Scientist: The target is FliT, a bacterial flagellar protein known as an export chaperone, and the binder is a nanobody. Residues are numbered sequentially along each chain as shown.
Target sequence: MASGAKLLALYDAILAISQQMREHAQADEWDALVDKELERRQLVAALRTELEIAPSPLNPAEQTQSETTIKAILSLDEETRKLAERWMGELGEKLGSIKTSRRLQNTYLAP
Starting design: QVQLQESGGGLVQAGGSLRLSCAASGNILNILVMGWYRQAPGKEREFVAAITFNGNTYYADSVKGRFTISRDNAKNTVYLQMNSLKPEDTAVYYCASINLDYWGQGTQVTVSS

The two are predicted to dock like this:
């Protein structure tokens, strides 16, 4: 039913999307990153379904390849997450300054 | 949604070749892994080959070295070149979007001995 090659194709597609997500994070392209995460979620759902049908379809070489791919995905995801968290922290600081400026305009500088 | 249409099936003698095509139309932007499956009479549908959006290919052991999957992104079409065909390759061949679970109608391939 499930095929080792099918699983490896799904892992490879997830890795490729994860690489694109890291690139988007590095370029401050956050809407594009979100779009790629939605695509990645569909691939993960398909992978989960295949693993439920045949939990151990991989031969030893395929297992080694999958483990290498998973480690690469996790490493990319860690880096992407750190970049996103840094950007969200910077945005929070800017929003705080905007709130202060708005209060001044609404109370002190109001006509 | 997505429509997948196979073509190119038929009758061929053992040792011969066929090329299957799968044209995709509709909302195809999220199709990331395309593949071919086959189902012989009385058997479960089995995986044959897949191609990812970035061009990497994967094959079932039973077809490695004989079948080649390829993609023409300009035409939104995936191909399965089938060489050195055997009677055991006789089946209905289906094109599918693996990550979105869309399926074509199927095309019959019959390999005579």
């Amino acid at each position: 039913m499930a095929s080792g090659a099918k699983l490896l194709a799904l892992y490879d597609a997830i890795l490729a999307i994860s690489q694109q997500m890291r690139e988007h994070a590095q370029a401050d392209e956050w809407d594009a990153l979100v779009d790629k995460e939605l695509e990645r979620r569909q691939l993960v759902a398909a992978l989960r379904t295949e693993l439920e049908i045949a939990p151990s379809p991989l031969n030893p070489a395929e297992q080694t390849q999958s483990e290498t791919t998973i480690k690469a995905i996790l490493s990319l995801d860690e880096e992407t997450r750190k970049l996103a968290e840094r950007w969200m922290g910077e945005l929070g600081e800017k929003l705080g300054s905007i709130k202060t400026s708005r209060r001044l305009q609404n109370t002190y500088l109001a006509p | 949604q997505v429509q997948l249409q196979e073509s190119g099936g038929g009758l061929v003698q053992a040792g011969g070749s066929l090329r299957l095509s799968c044209a995709a139309s509709g909302n195809i932007l999220n199709i990331l892994v395309m593949g071919w499956y086959r189902q012989a009479p009385g058997k479960e549908r089995e995986f044959v080959a897949a191609i990812t959006f970035n061009g990497n290919t994967y094959y079932a052991d039973s077809v490695k070295g004989r079948f080649t999957i390829s993609r023409d992104n300009a035409k939104n079409t995936v191909y399965l070149q089938m060489n050195s065909l055997k009677p055991e390759d006789t089946a209905v061949y289906y094109c599918a979007s693996i990550n979105l679970d869309y399926w074509g109608q199927g095309t019959q391939v019959t390999v005579s001995s």
How does the starting design sit on FliT?

Colleague: It lies mostly across helices. In the binder's CDR1, Asn30 and Leu32 pack on target Glu39, and Leu32 also reaches Leu43. In CDR2, Thr52 touches Ala9, Phe53 packs among Ala13, Ala16 and Ile17, Asn56 hydrogen-bonds to Asp12, and Tyr58 spans Ala5, Leu8, Ala9 and Asp12 with a hydrogen bond to Asp12. In CDR3, Ile98 packs on Lys6 and Leu10, Asn99 on Leu43, and Leu100 on Gln42. Framework residues Tyr37 and Phe47 cover Lys6, and Phe47 also covers Ala5. The poses and the binding changes we discuss are a computational model's predictions, not observations.

Scientist: That design is the reference, then. The first candidate has two mutations, Tyr58 to Trp in CDR2 and Asn99 to Trp in CDR3. What happens?

Colleague: It is inferior by the score, by a wide margin, so the reference stands. The model finds no reliable placement for either tryptophan, so the contacts with Asp12 and Leu43 can't be counted on. One inference is that Trp58 lacks tyrosine's pairing of a ring with a hydroxyl, which suits a surface both greasy and acidic.

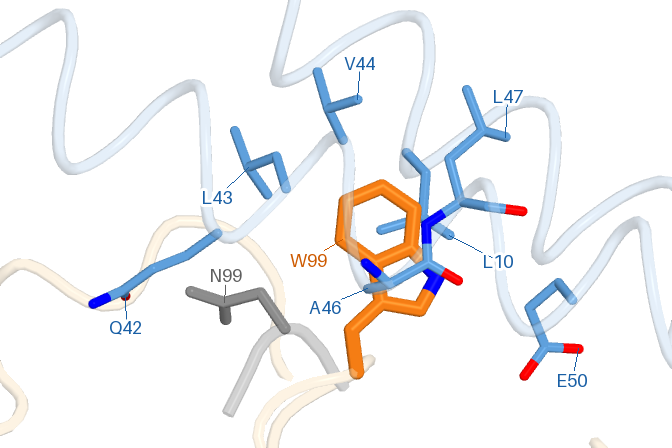
Asn99 to Trp laid onto the earlier design's pose, with the old side chain gray, the new one orange and target residues including Leu43 and Gln42 blue. Throughout, dashed lines are the polar contacts of just the one model drawn; some don't hold up in repeat predictions, and the text doesn't count them.

Scientist: Next come Asn54 to Ser in CDR2 and Asn99 to Ile in CDR3. Asn54 only grazes Asp12 and Ala16.

Colleague: This candidate is expected to hurt binding badly, and the reference is kept. Neither new residue has a trustworthy position. Asn99 packs on Leu43 in the reference, but with two mutations together and no dependable pose, the contacts can't say which one does the damage.

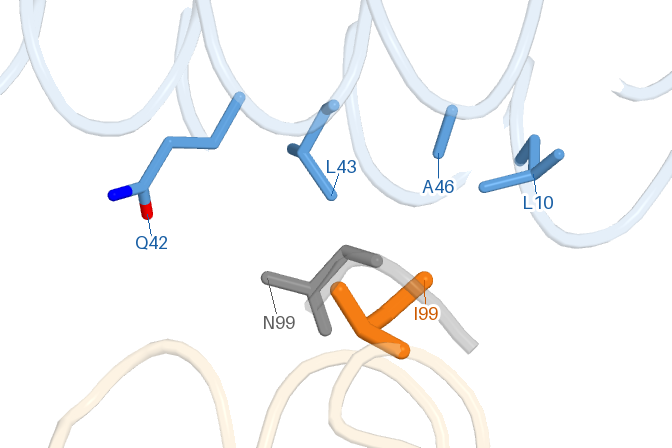
Asn99 to Ile, with target residues Leu10, Gln42, Leu43 and Ala46.

Scientist: What about Thr57 to Ala in CDR2 with Asp101 to Gly in CDR3? Neither original residue holds a steady contact with FliT.

Colleague: The pair is computed to be strongly unfavorable, and the reference doesn't change. Lost contacts can't explain it, since there are none to lose. Glycine is more flexible than aspartate and uncharged, so a disturbed CDR3 is possible, but that is only an inference.

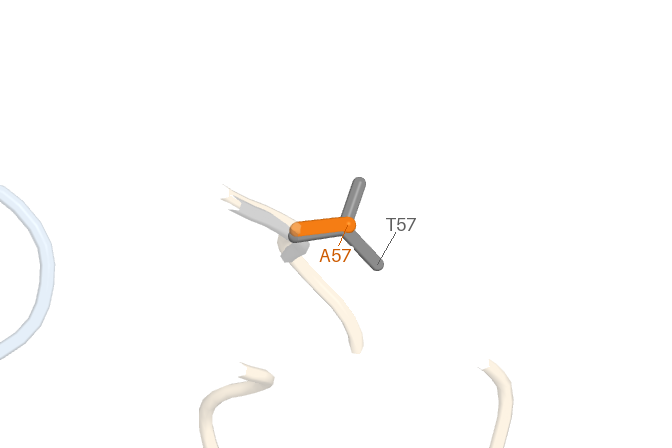
Thr57 to Ala, with no target residue close enough to be drawn.

Scientist: The next candidate changes two CDR2 neighbors, Phe53 to Tyr and Asn54 to Leu.

Colleague: By the score it is far inferior, so neither mutation is carried forward. Phe53 packs on Ala13, Ala16 and Ile17 in the reference, while the new pair has no confident placement. Tyrosine's added hydroxyl may sit poorly against that apolar patch, though Leu54 could share the blame.

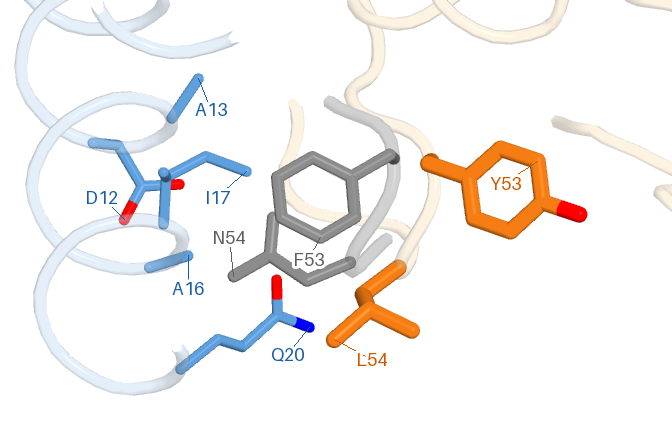
Phe53 to Tyr and Asn54 to Leu laid onto the earlier design's pose, near Asp12, Ala13, Ala16, Ile17 and Gln20.

Scientist: Then Leu32 to Tyr in CDR1, together with Tyr59 to Glu in CDR2, where Tyr59 merely brushes Ala5.

Colleague: The candidate is superior by the score and becomes the new reference, with both mutations kept. Tyr32 still packs on Glu39 and Leu43, and it adds Ile17 and a hydrogen bond to Glu39. A ring with a hydroxyl plausibly suits a spot that is part greasy, part acidic. Glu59 brushes Ala5 much as before, and Leu100 loses its packing on Gln42. The contacts favor Tyr32 as the cause, but the pair isn't separated.

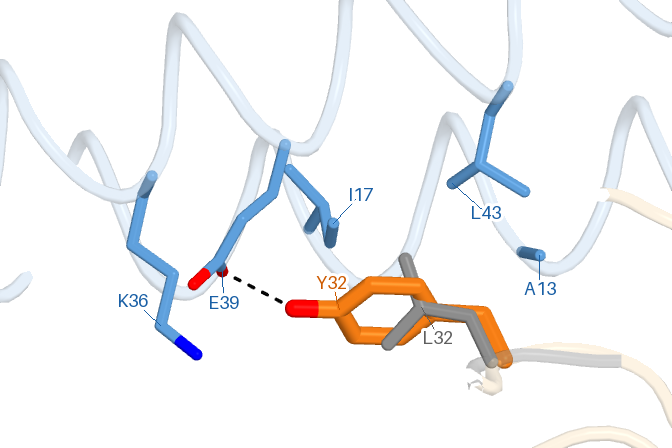
Leu32 to Tyr, with target residues Ala13, Ile17, Lys36, Glu39 and Leu43.

Scientist: On that reference, the candidate is Asn54 to Thr plus Thr57 to Ala, both in CDR2.

Colleague: It is expected to help, so both mutations join the reference. The contacts don't show why: Asn54 packs on Ala16, whereas Thr54 only skims Asp12 and Ala16, and position 57 has no steady contact either way. Ala57 also appears in the failed pair with Gly101, so it is evidently tolerable in at least this setting.

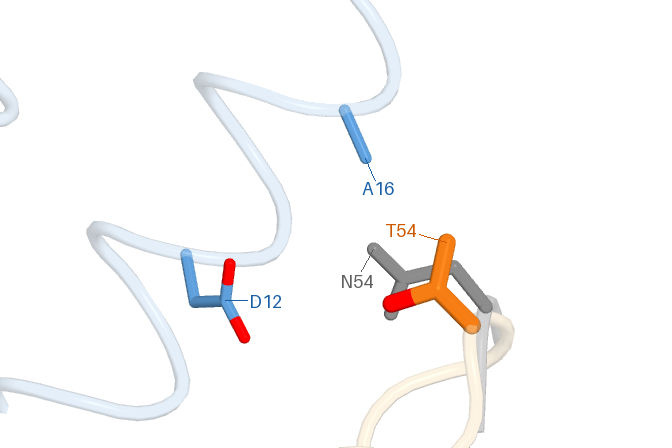
Asn54 to Thr, with target residues Asp12 and Ala16.

Scientist: Now Thr52 to Ala and Tyr58 to Arg, again in CDR2. Thr52 packs on Ala9 and Asp12 at this stage.

Colleague: That combination is computed to be heavily unfavorable, and the reference holds. Neither replacement is placed with confidence. Arginine could in principle pair with Asp12, but it brings no aromatic ring to Ala5, Leu8 and Ala9, which may be part of the problem.

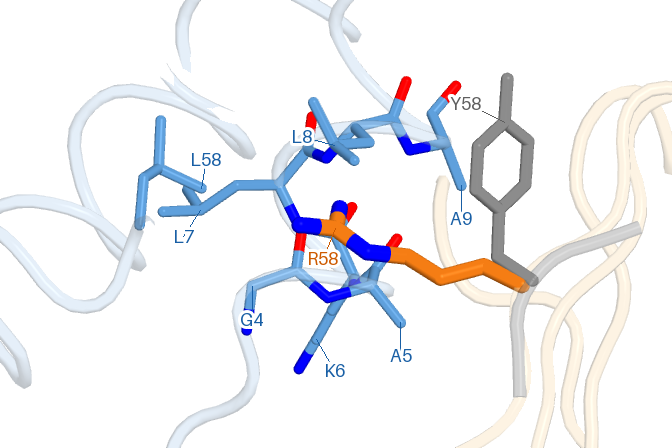
Tyr58 to Arg laid onto the earlier design's pose, with target residues including Ala5, Lys6, Leu8 and Ala9.

Scientist: Tyr32 to Val in CDR1 with Asn99 to Tyr in CDR3?

Colleague: This one is much inferior by the score and is dropped. Val32 keeps no steady contact, so the packing on Ile17, Glu39 and Leu43 goes, along with the hydrogen bond to Glu39. Valine is smaller, and its side chain can't hydrogen-bond, which fits the loss. Tyr99 still packs on Leu43, so that contact alone doesn't rescue the candidate.

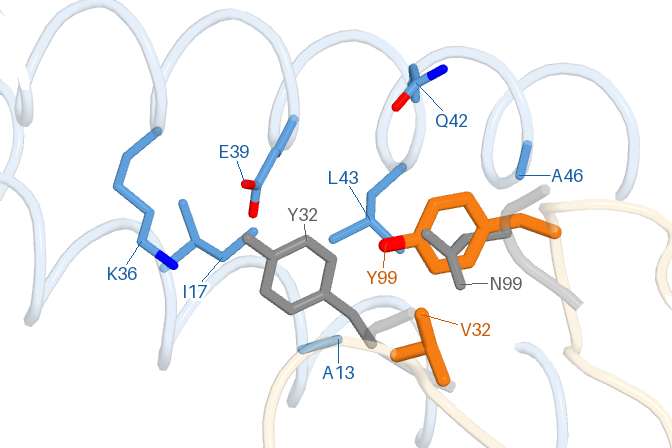
Tyr32 to Val and Asn99 to Tyr, with target residues including Ile17, Glu39 and Leu43.

Scientist: Next, Asn30 to Leu in CDR1 and Asn56 to Tyr in CDR2.

Colleague: Binding is expected to be hurt severely, so the reference is unchanged. Asn30 packs on Glu39 and Asn56 hydrogen-bonds to Asp12, but their replacements have no dependable pose. Tyrosine's bulk may not fit where the compact asparagine does, and leucine offers acidic Glu39 nothing polar. The pair leaves those two ideas untested.

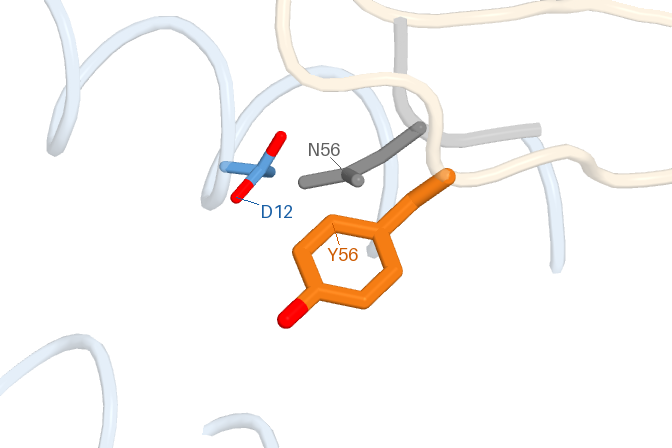
Asn56 to Tyr, with target residue Asp12.

Scientist: The next candidate takes Tyr32 to Arg in CDR1 and Phe53 to Ile in CDR2. In the reference, Phe53 packs on Ala13, Ala16 and Gln20.

Colleague: It is inferior by the score, though not as drastically as many others, and it isn't adopted. Arg32 forms a salt bridge with Glu39 and a hydrogen bond to Gln20 and still packs on Ile17 and Leu43, but it sits near the like charge of Lys36. Ile53 has no steady contact. Losing the aromatic packing at 53 may outweigh what Arg32 gains.

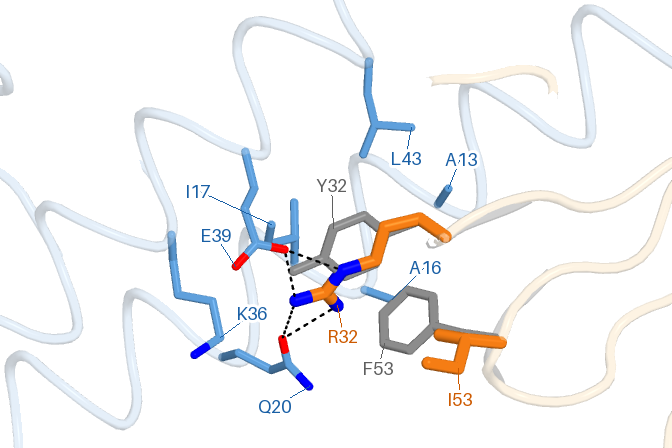
Tyr32 to Arg and Phe53 to Ile, with target residues including Ile17, Gln20, Lys36 and Glu39.

Scientist: And Thr52 to His with Phe53 to Ser, side by side in CDR2?

Colleague: The double change is computed to be very unfavorable, leaving the reference in place. The model can't settle either residue on FliT. Serine is small and polar, a likely poor substitute for a phenylalanine packed on two alanines, but His52 may contribute too.

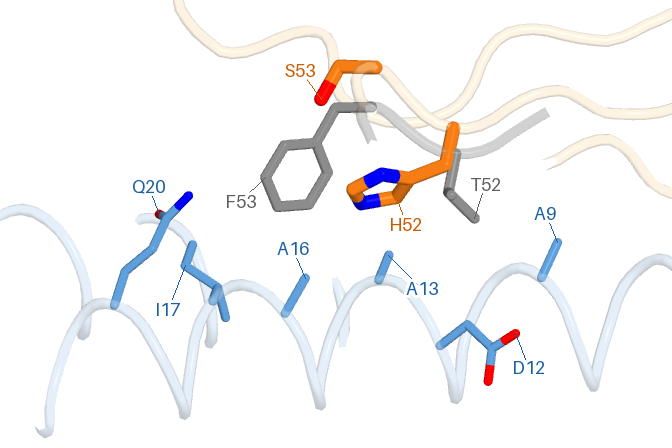
Thr52 to His and Phe53 to Ser, with target residues including Ala9, Asp12, Ala13 and Ala16.

Scientist: Phe53 to Ser returns in the next candidate, now with Leu100 to Arg in CDR3. Leu100 only grazes Gln42.

Colleague: Again the score is far inferior, and the reference stays. Arg100 looks good on paper, with a salt bridge to Glu39 and both packing and a hydrogen bond on Gln42. But Ser53 has no steady contact, and Tyr32 loses its hydrogen bond to Glu39. The new polar contacts apparently don't make up for those losses.

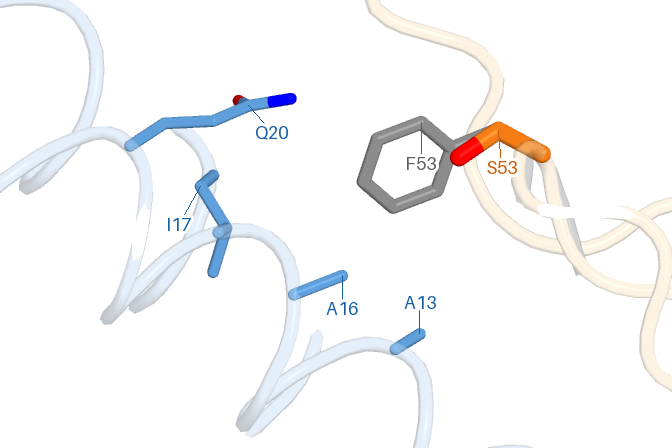
Phe53 to Ser, with target residues Ala13, Ala16, Ile17 and Gln20.

Scientist: Tyr58 to Gly in CDR2 and Asn99 to Ala in CDR3?

Colleague: A large loss is expected, so neither is carried forward. No confident pose remains for either. Glycine has no side chain to replace the tyrosine's packing or its hydrogen bond to Asp12, a plausible reason, though Ala99 changes at the same time.

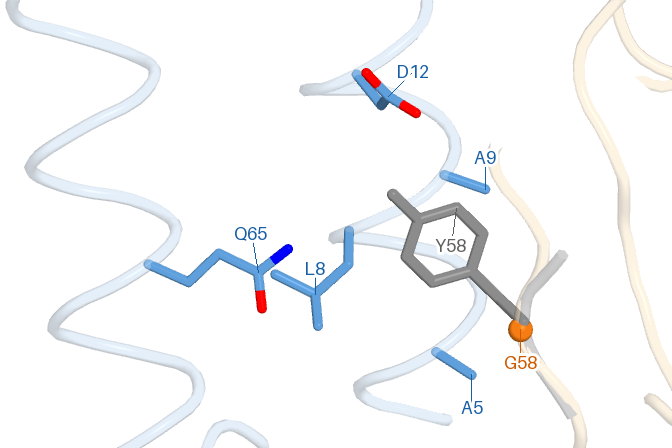
Tyr58 to Gly laid onto the earlier design's pose, with target residues Ala5, Leu8, Ala9, Asp12 and Gln65.

Scientist: Now two CDR1 neighbors, Leu29 to Arg and Asn30 to Gly. Leu29 has no steady contact.

Colleague: The candidate is superior by the score, and with both mutations it becomes the reference. The contacts explain little: Arg29 lightly touches Glu39, while Gly30 gives up most of asparagine's packing there. Arginine's positive charge near an acidic residue may help, but the two changes aren't separated.

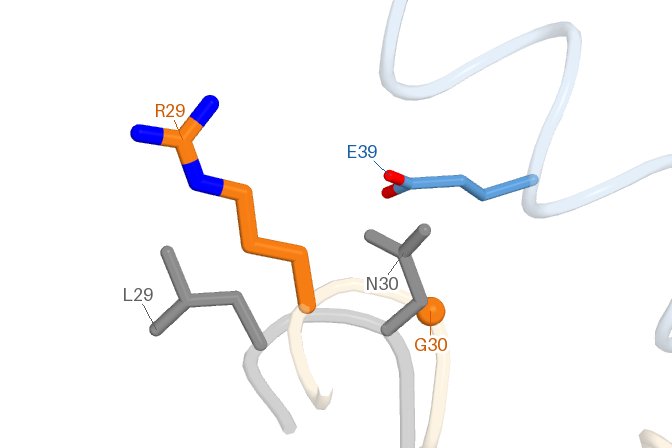
Leu29 to Arg and Asn30 to Gly, with target residue Glu39.

Scientist: From there, Tyr58 to Ser in CDR2 and Ile98 to Pro in CDR3.

Colleague: They are computed to be highly unfavorable together, and the reference remains. Tyr58's contacts and Ile98's packing on Lys6 give way to an uncertain pose. Serine keeps a hydroxyl but no ring, which suggests the hydroxyl alone isn't enough at 58. Rigid proline may also disturb CDR3.

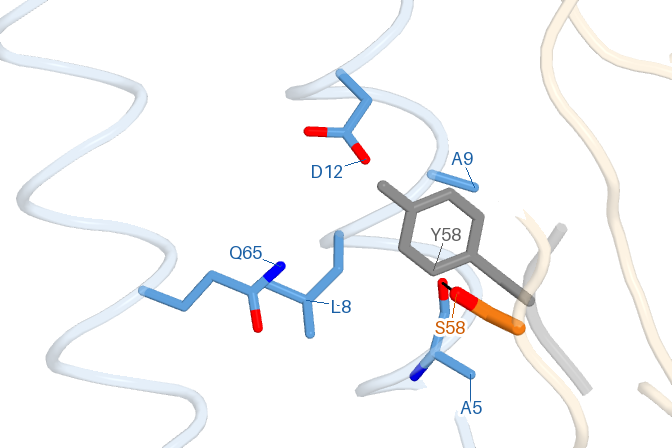
Tyr58 to Ser, with target residues Ala5, Leu8, Ala9, Asp12 and Gln65.

Scientist: Asn56 to Ile in CDR2 with Asn99 to Ser in CDR3?

Colleague: By the score this is far inferior, so the reference is kept. Ile56 still packs on Asp12 but loses the hydrogen bond, as expected of a side chain with no polar group. Thr52 also loses its packing on Asp12. Ser99 still packs on Leu43, so the visible losses are all around Asp12.

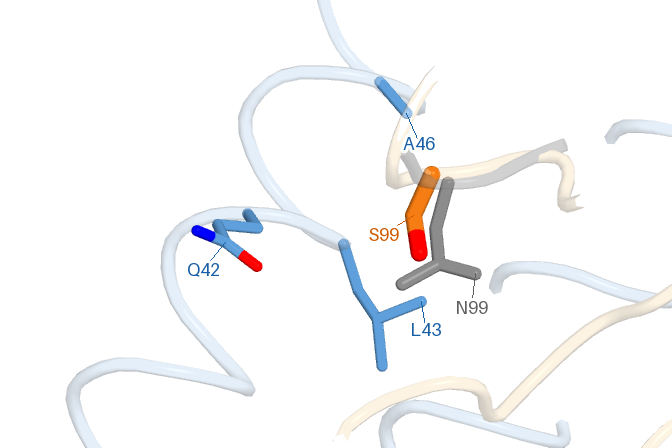
Asn99 to Ser, with target residues Gln42, Leu43 and Ala46.

Scientist: What do Arg29 to Lys in CDR1 and Thr52 to Arg in CDR2 do? Thr52 now packs on Ala9, Asp12 and Ala13.

Colleague: The pair is expected to hurt a great deal, and it is rejected. Neither new residue is placed reliably. Lys29 preserves the positive charge, while Arg52 is far bulkier than threonine and may not fit beside two alanines. Still, the contacts can't divide the blame.

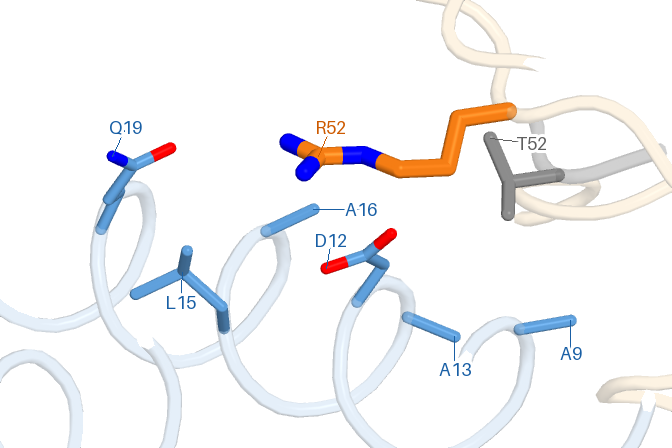
Thr52 to Arg, with target residues including Ala9, Asp12, Ala13 and Ala16.

Scientist: So which design is best overall?

Colleague: The reference set by Arg29 and Gly30. It also carries Tyr32, Thr54, Ala57 and Glu59. By the score it is far superior to the starting design, though its modelled interface is only moderately confident.
Final design: QVQLQESGGGLVQAGGSLRLSCAASGNIRGIYVMGWYRQAPGKEREFVAAITFTGNAYEADSVKGRFTISRDNAKNTVYLQMNSLKPEDTAVYYCASINLDYWGQGTQVTVSS

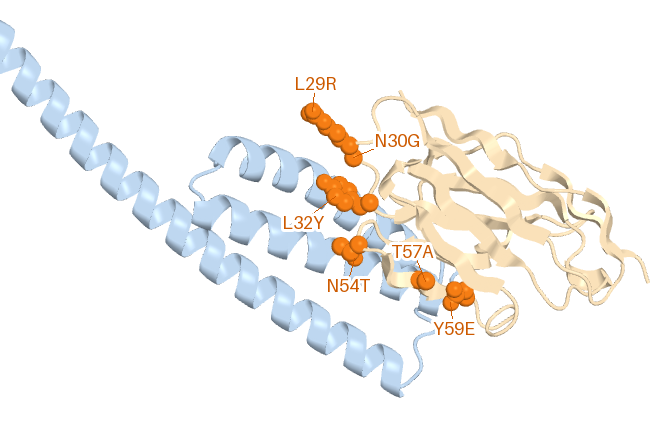
The whole final complex, with the target pale blue, the binder pale orange and the side chains that differ from the start as orange spheres.

Scientist: What does FliT want from a binder here?

Colleague: The predictions favor tyrosine at 58, where a ring meets Ala5, Leu8 and Ala9 and a hydroxyl accompanies the bond to Asp12; Trp, Arg, Gly and Ser all sit in losing pairs. They favor phenylalanine at 53 against Ala16, Ile17 and Gln20, with Tyr, Ile and Ser all in inferior candidates. Position 52 favors small, polar threonine over Ala, His or Arg, and 56 favors asparagine, compact and able to hydrogen-bond to Asp12, over Tyr or Ile.

At 32, tyrosine seems to suit the mix of Ile17, Leu43 and acidic Glu39 better than Val or Arg. Asn99 is best left alone: five replacements, large and small, all appear in poor candidates, although Tyr and Ser keep the Leu43 contact. Beyond these, Tyr37, Phe47 and Ile98 cover Lys6, and only Ile98 is tested, in the failed pair with proline.

Every candidate carries two mutations, so these preferences are inferences, not isolated effects. The main things to avoid are trading the CDR2 aromatics for small or charged side chains, and assuming a new salt bridge repays lost packing.